The target was a DNA-binding MarR family transcriptional regulator from Hyphomicrobiales.

Target sequence: MQEPSETVTNAWVRLIRAGRAVAGQIEAELKAAGFPSLAWYDVLLSLKKAPEGRRTPREIEQEVLFEQYNLSRLLDRMEAEGLVRRIPYPGDRRRQFVEITLEGRDLQRRMWVVYGPAITRYIGCRFAEGEAEQLAVLLGRLAPSADAECSGNPG

Starting minibinder sequence: SVEGLSLEELLEEIARLTAELGERAKDQDDQELADLFYSIVSYLKRGDPEEARRILDYARKIAKDKKNPLIREIDRLVEAAIEEAER

In silico complex, binder last:
Amino acid sequence: MQEPSETVTNAWVRLIRAGRAVAGQIEAELKAAGFPSLAWYDVLLSLKKAPEGRRTPREIEQEVLFEQYNLSRLLDRMEAEGLVRRIPYPGDRRRQFVEITLEGRDLQRRMWVVYGPAITRYIGCRFAEGEAEQLAVLLGRLAPSADAECSGNPG
Amino acid sequence: SVEGLSLEELLEEIARLTAELGERAKDQDDQELADLFYSIVSYLKRGDPEEARRILDYARKIAKDKKNPLIREIDRLVEAAIEEAER
């Protein structure tokens, strides 16, 4: 059984620490502005990008950046706040779409006003020209994203 | 022109122009507008002009600063289709 190199171990530790630190900083800014978490934004964006603003729960799980331990519970909360609604799937009564509401679209737009600049501040501004692209390439080798358009999933 | 078109004919023309809007989309707002116009068609087919009007009002807020003749034409047809469905 081979032990990992110190270099590989350090990369693992830095990956986890950096991801936690950046996400935490962004979450803090969203909370300070009175917004819900990135988990809610992730679902809303996934739906907004879908045809007619609707996806099945499985499709949502495949598209979101943040793994949802209990997506059904998150969706129930979002529905209770009028941000999404459940609608029947045509031709199959056992399936439902989740559809973004106008209120959900509005919330996603307002959250981006805070979230977009935060990405620039905590990632973009911390790198020299070209380094963010190099980072994305290297990270892409580790885990393909659920959104193939964003990740360029190598397959 | 909208004169003399049935609701079904209006919805078909809206869908056709909305497909063109999506193909020629210049930014995320154009893409969202196309999706909203498709949603309007869907709600009108389901007999819900009240929701279609809510969606149109939202779409108009997104489009308020856009100078796209295609968006203006779709808006005209959508208004006519909603009015026809409300009768």

All structures and effects on binding described here are a prediction model's presumably sensible guesses, and none was measured.

The first mutant carried I55G, in helix 3 of the binder, where the isoleucine had rested against target L102. Predicted affinity was higher, and the mutation was kept. The glycine hardly reached L102, but binder S39 gained hydrogen bonds to target R105 and the backbone of target E52. Binder E32 settled against target R109, while the salt bridges from binder D29 to R109 and from E32 to R105 disappeared. Removing the side chain may have let helix 2 sit more favorably.

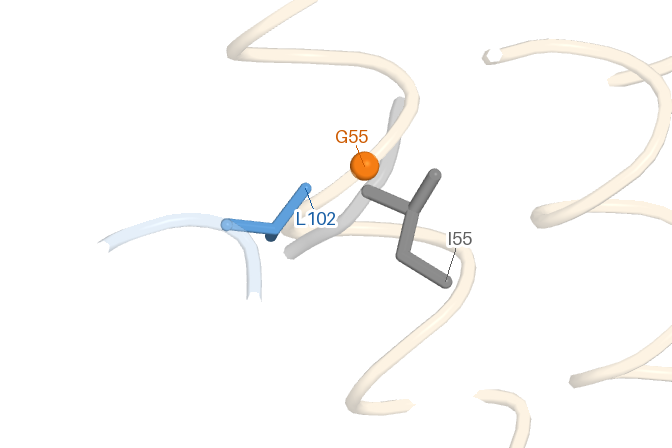
Binder mutation I55G beside target L102, with the old side chain in gray, the new residue in orange and the target in blue. Dashes in these pictures mark polar contacts in a single prediction; some don't hold up in repeat predictions, and the text doesn't count them.

E51Q replaced a glutamate in binder helix 3 that had formed a salt bridge with R85, on a target strand. This mutant came out far behind the best design so far in the prediction. The glutamine only grazed target R85 and L102. Binder S42 and I62 lost their packing against target E52 and R109, respectively, although binder D29 regained its salt bridge. Since glutamine is about the size of glutamate, the missing negative charge near R85 was the likely cause.

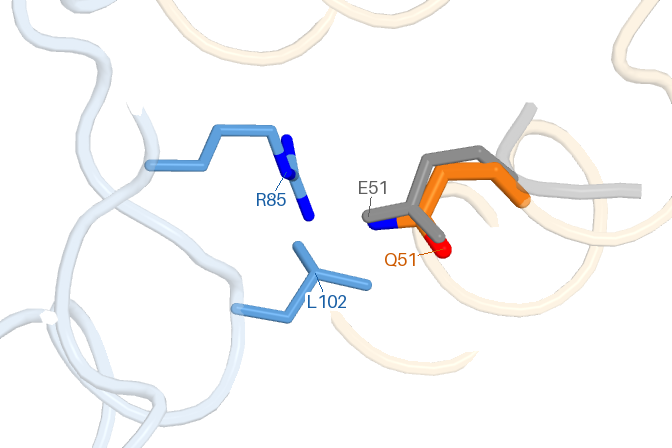
Binder mutation E51Q with target R85 and L102.

The next mutant reversed two charges in binder helix 3 with E51K and R54E. Binder E51 had paired with target R85, and binder R54 had lain against target L102. The modelled interface deteriorated sharply, and the binder could no longer be placed with confidence. A lysine facing R85 would plausibly be repelled, but the effects of the two mutations could not be separated.

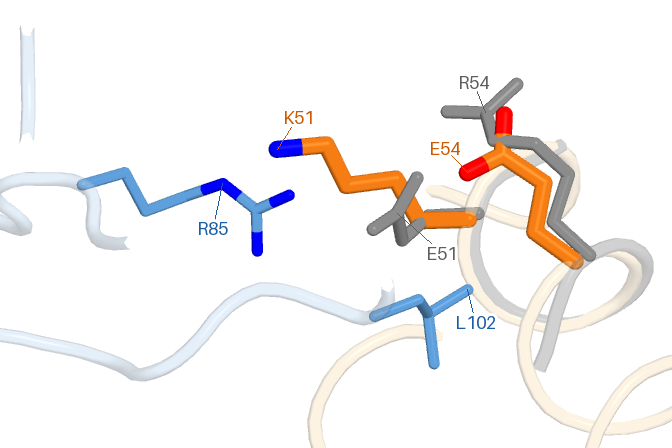
Binder mutations E51K and R54E, overlaid on the earlier design's pose, with target R85 and L102.

S39D and I62M were tried together. In binder helix 2, S39 had hydrogen-bonded to target R105 and the backbone of target E52, while I62 in helix 3 had leaned on target R109. The pair was predicted to be severely damaging. No reliable binding arrangement emerged, leaving no new contacts to interpret. A charged aspartate cannot donate a hydrogen bond as serine can, which may have mattered, though the methionine could also have been responsible.

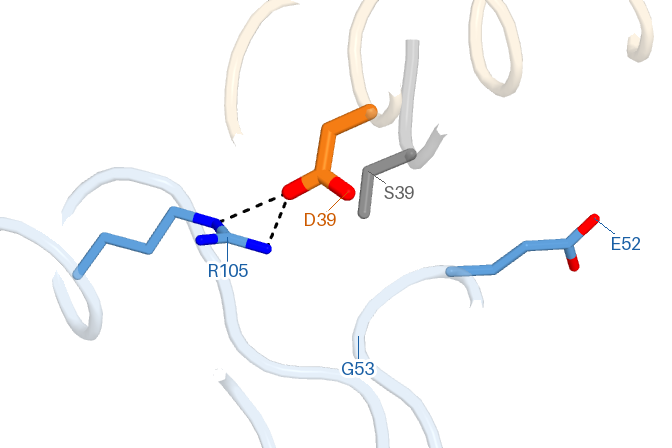
Binder mutation S39D with target E52, G53 and R105.

R46K exchanged one positive side chain for another in binder helix 2. The arginine had made a salt bridge with target E99 while lying near the positive charges of target R54 and R85. Predicted affinity was much lower, and the binder's position became uncertain. Charge alone was apparently insufficient here: arginine's longer reach and broad guanidinium group may have engaged E99 in a way that lysine could not.

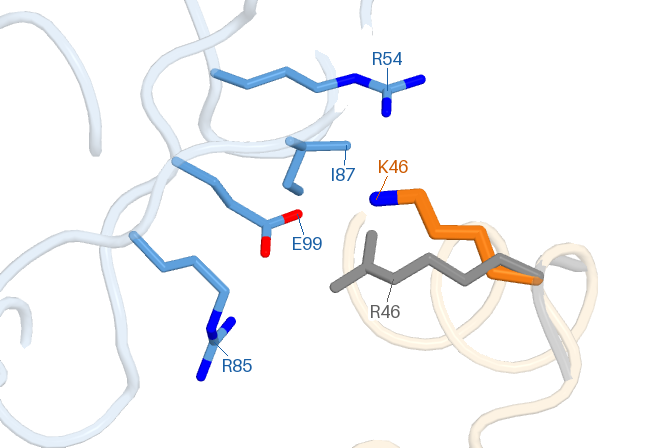
Binder mutation R46K, superimposed on the earlier design's pose, with target R54, R85, I87 and E99.

D29R and E32R changed two acidic residues in binder helix 2. D29 had only brushed target R109, whereas E32 had both packed against it and formed a salt bridge with it. In the prediction this mutant fell far behind, with no dependable placement on the target. The new arginines probably met repulsion from the basic patch of target K48, R105 and R109, although the share of each mutation was unknown.

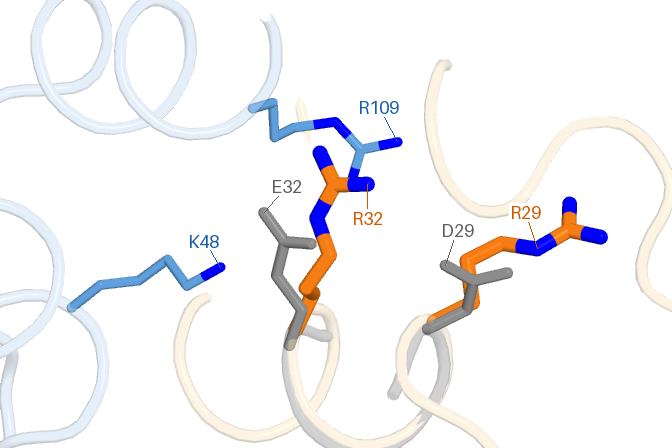
Binder mutations D29R and E32R, overlaid on the earlier design's pose, with target K48 and R109.

I62Q put a polar side chain in binder helix 3 where isoleucine had packed against target R109. Predicted affinity was lower than for the best design so far, which still carried only I55G. The glutamine lay against R109 too, so the contacts did not explain the difference. A hydrophobic side chain may simply have suited the aliphatic stem of that arginine better.

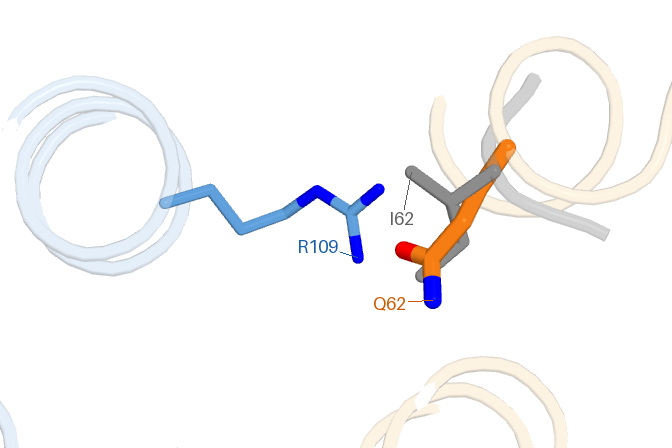
Binder mutation I62Q beside target R109.

D35N and Y38L were combined in binder helix 2. D35 had been at the edge of contact with target K48, K49 and R105, and Y38 had scarcely reached target E52. The modelled interface improved, and both mutations joined I55G in the best design so far. N35 hydrogen-bonded to the backbone of K48 and K49, and L38 nestled against P51 and E52 in the adjoining target loop. Salt bridges returned between binder D29 and target R109 and between binder E32 and target R105, while binder E32 and I62 stopped packing against R109. A closer fit to the loop probably helped, but neither mutation could be credited alone.

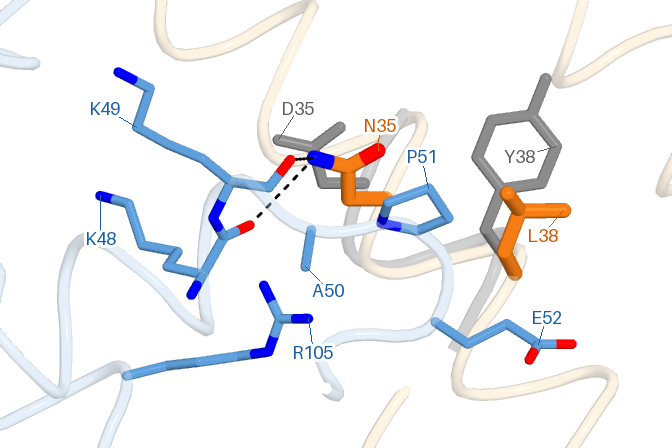
Binder mutations D35N and Y38L with target K48, K49, A50, P51, E52 and R105.

E51N substituted a short, neutral amide for the binder glutamate that paired with target R85. The mutation was predicted to be highly damaging. The asparagine made only a glancing contact with target L102, and binder Y58 lost its hydrogen bond to the backbone of target D106. New packing between binder N35 and target A50 did not compensate. As with glutamine, the likely problem was leaving R85 without a nearby negative charge from this position.

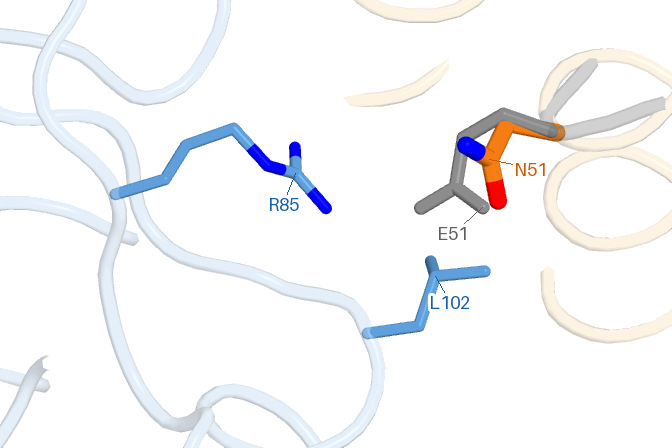
Binder mutation E51N with target R85 and L102.

E83R reversed a charge in binder helix 4, at a position with no consistent target contact. It was predicted to be tolerated, leaving the design about level with the best so far, and was not carried forward. The arginine found no lasting partner either, presumably because it lay too far from the interface.

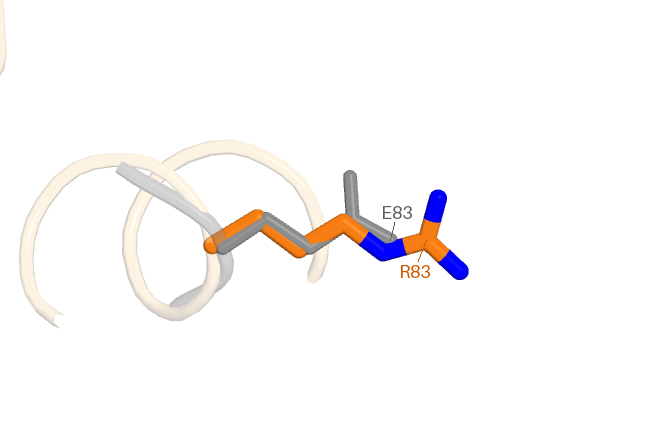
Binder mutation E83R, with no target residue near enough to be drawn.

S42K lengthened a side chain in binder helix 2 that had made only faint contact with target E52, R54 and E99. The modelled interface deteriorated greatly. The lysine formed a salt bridge with E52, but it also approached the positive charge of target R54, and binder S39 lost its hydrogen bond to target R105. In this patch of mixed charges, repulsion and added bulk seemed to cost more than the new ion pair returned.

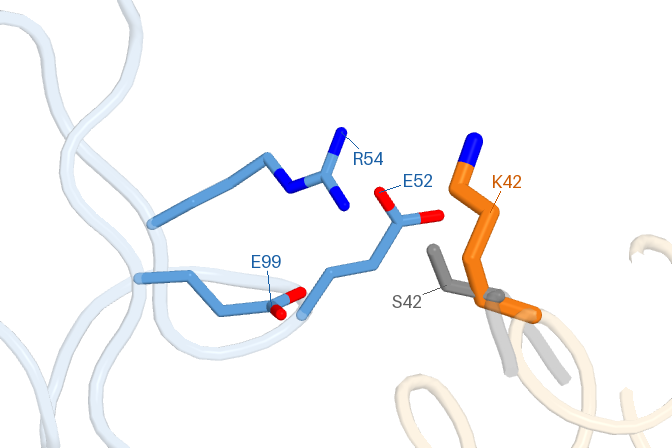
Binder mutation S42K among target E52, R54 and E99.

Another mutant paired L38Q in binder helix 2 with Y58H in helix 3. The leucine had covered target P51 and E52, while the tyrosine had stretched across target L102, R105 and D106 and hydrogen-bonded to the D106 backbone. This combination came out behind in the prediction. Q38 kept E52 but lost P51, and H58 retained packing with L102 and D106 but neither the R105 contact nor the hydrogen bond. Binder E32 also traded its salt bridge with R105 for packing against target R109. Reduced coverage of the target's loop, its helix or both could have accounted for the decline.

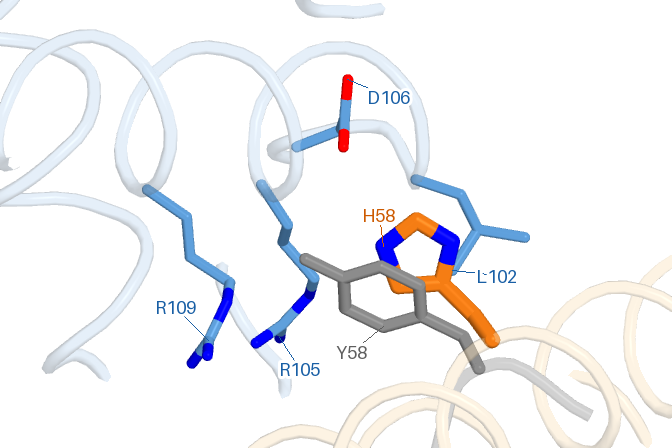
Binder mutation Y58H with target L102, R105, D106 and R109.

R46L and I62V came next. Binder R46 had formed its salt bridge with target E99, close to target R54 and R85, and binder I62 by now only skimmed target R109. Predicted affinity was far lower. L46 had no persistent target contact, and V62 remained marginal against R109. Hydrogen bonds appeared from binder S42 to target E52 and from binder Y43 to target R85 and E99, while that from binder S39 to target R105 vanished. Given the R46K result, losing the arginine was the likelier cause, although the valine was never tested alone.

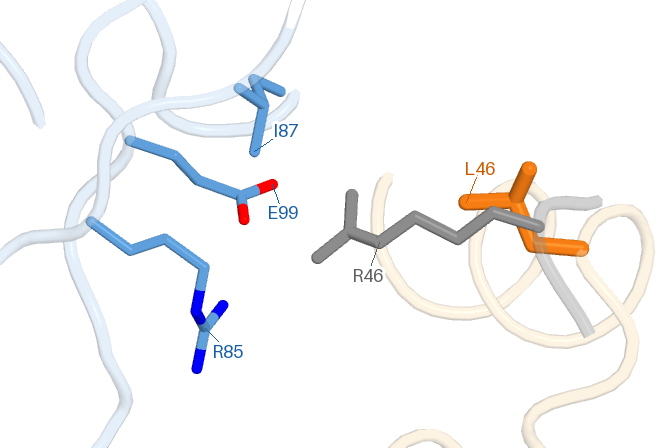
Binder mutation R46L with target R85, I87 and E99.

E51T placed a small, branched, polar residue where the binder's glutamate had bridged to target R85. The modelled interface deteriorated. The threonine just brushed target L102, and binder Y58 gave up its packing against L102 while gaining a hydrogen bond to the backbone of target R105. Loss of the negative charge again offered a reason, but the contacts did not show why threonine cost less than the amides.

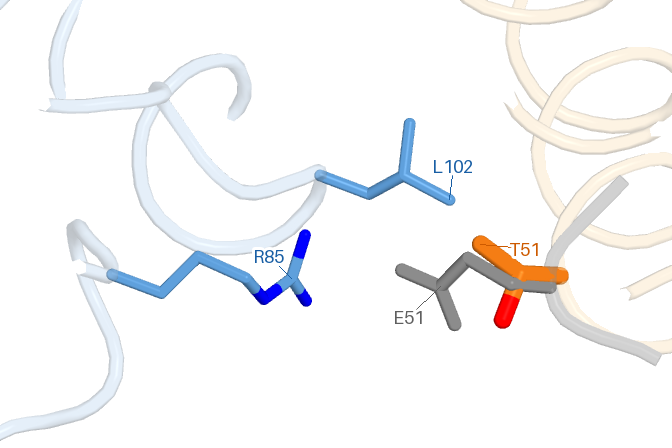
Binder mutation E51T with target R85 and L102.

S39Q and E51D lengthened one binder side chain and shortened another. S39 had touched target E52 and hydrogen-bonded to its backbone and to target R105, while E51 had held the salt bridge with target R85. The pair was predicted to be advantageous, and both mutations were kept. Q39 packed against target E52 and E99, preserved the bond to R105 and hydrogen-bonded to the backbone of target I100. Binder N35 gained packing with target A50 and P51, as did binder I62 with target R109. D51 only grazed R85, so the salt bridge itself was dispensable in this setting. Glutamine's reach may have supplied the gain while aspartate maintained a helpful negative charge, but no mutant separated the two.

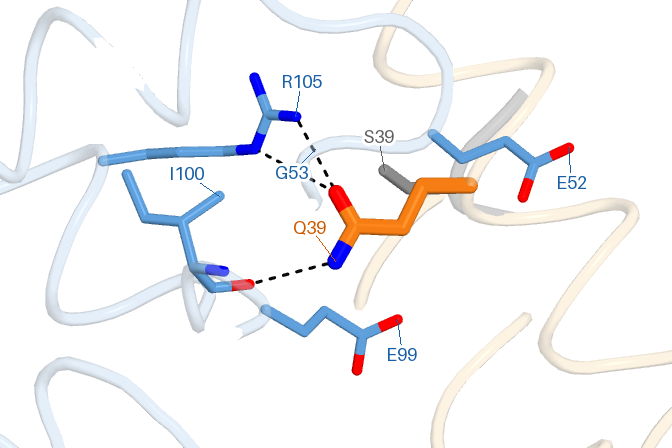
Binder mutation S39Q with target E52, G53, E99, I100 and R105.

E32M introduced an uncharged side chain of similar length into binder helix 2. The glutamate had lain against target K48 and formed salt bridges with target K48, R105 and R109. The mutant came out far behind in the prediction, and no trustworthy complex was obtained. Methionine could offer packing but no ion pairing, which suggested that this basic patch needed an acidic partner, in agreement with the earlier mutant containing E32R.

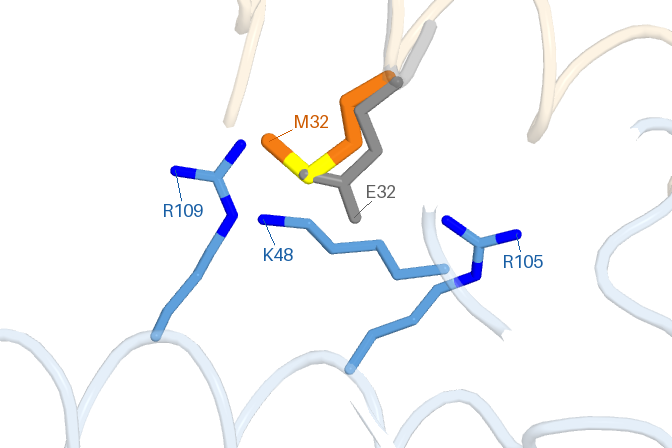
Binder mutation E32M, superimposed on the earlier design's pose, with target K48, R105 and R109.

The best design overall carried D35N, Y38L, S39Q, E51D and I55G. Its predicted affinity was much higher than that of the starting design, and its interface was modelled with confidence.

Final sequence: SVEGLSLEELLEEIARLTAELGERAKDQDDQELANLFLQIVSYLKRGDPEDARRGLDYARKIAKDKKNPLIREIDRLVEAAIEEAER

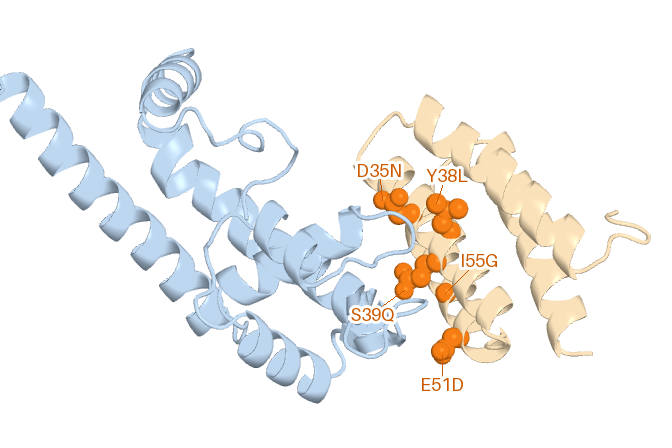
The whole final complex, with the target in pale blue, the binder in pale orange and the side chains that differ from the start as orange spheres.

Taken together, the predictions favored a binder whose helix 2 met the basic patch of target K48, R105 and R109 with acidic side chains, above all E32, with binder D29 also pairing with R109 and binder L36 lying against R105. Further along that helix they favored neutral amides able to hydrogen-bond to the target backbone, N35 to target K49 and Q39 to target I100, together with a leucine at binder position 38 against the target loop. Each of those three arrived in a double mutant, so its individual value remained uncertain. Binder position 46 did best as arginine, which paired with target E99 and rested on target I87.

In binder helix 3, the predictions favored an acidic residue at 51 near target R85, glycine over isoleucine at 55, and hydrophobic isoleucine at 62 against target R109. Binder Y58 spanned target L102, R105 and D106, and binder R54 engaged target L102 and E103. The predictions argued against neutralizing or reversing the charge at binder positions 32 and 51, replacing binder R46 even with lysine, and placing lysine at 42 or glutamine at 62.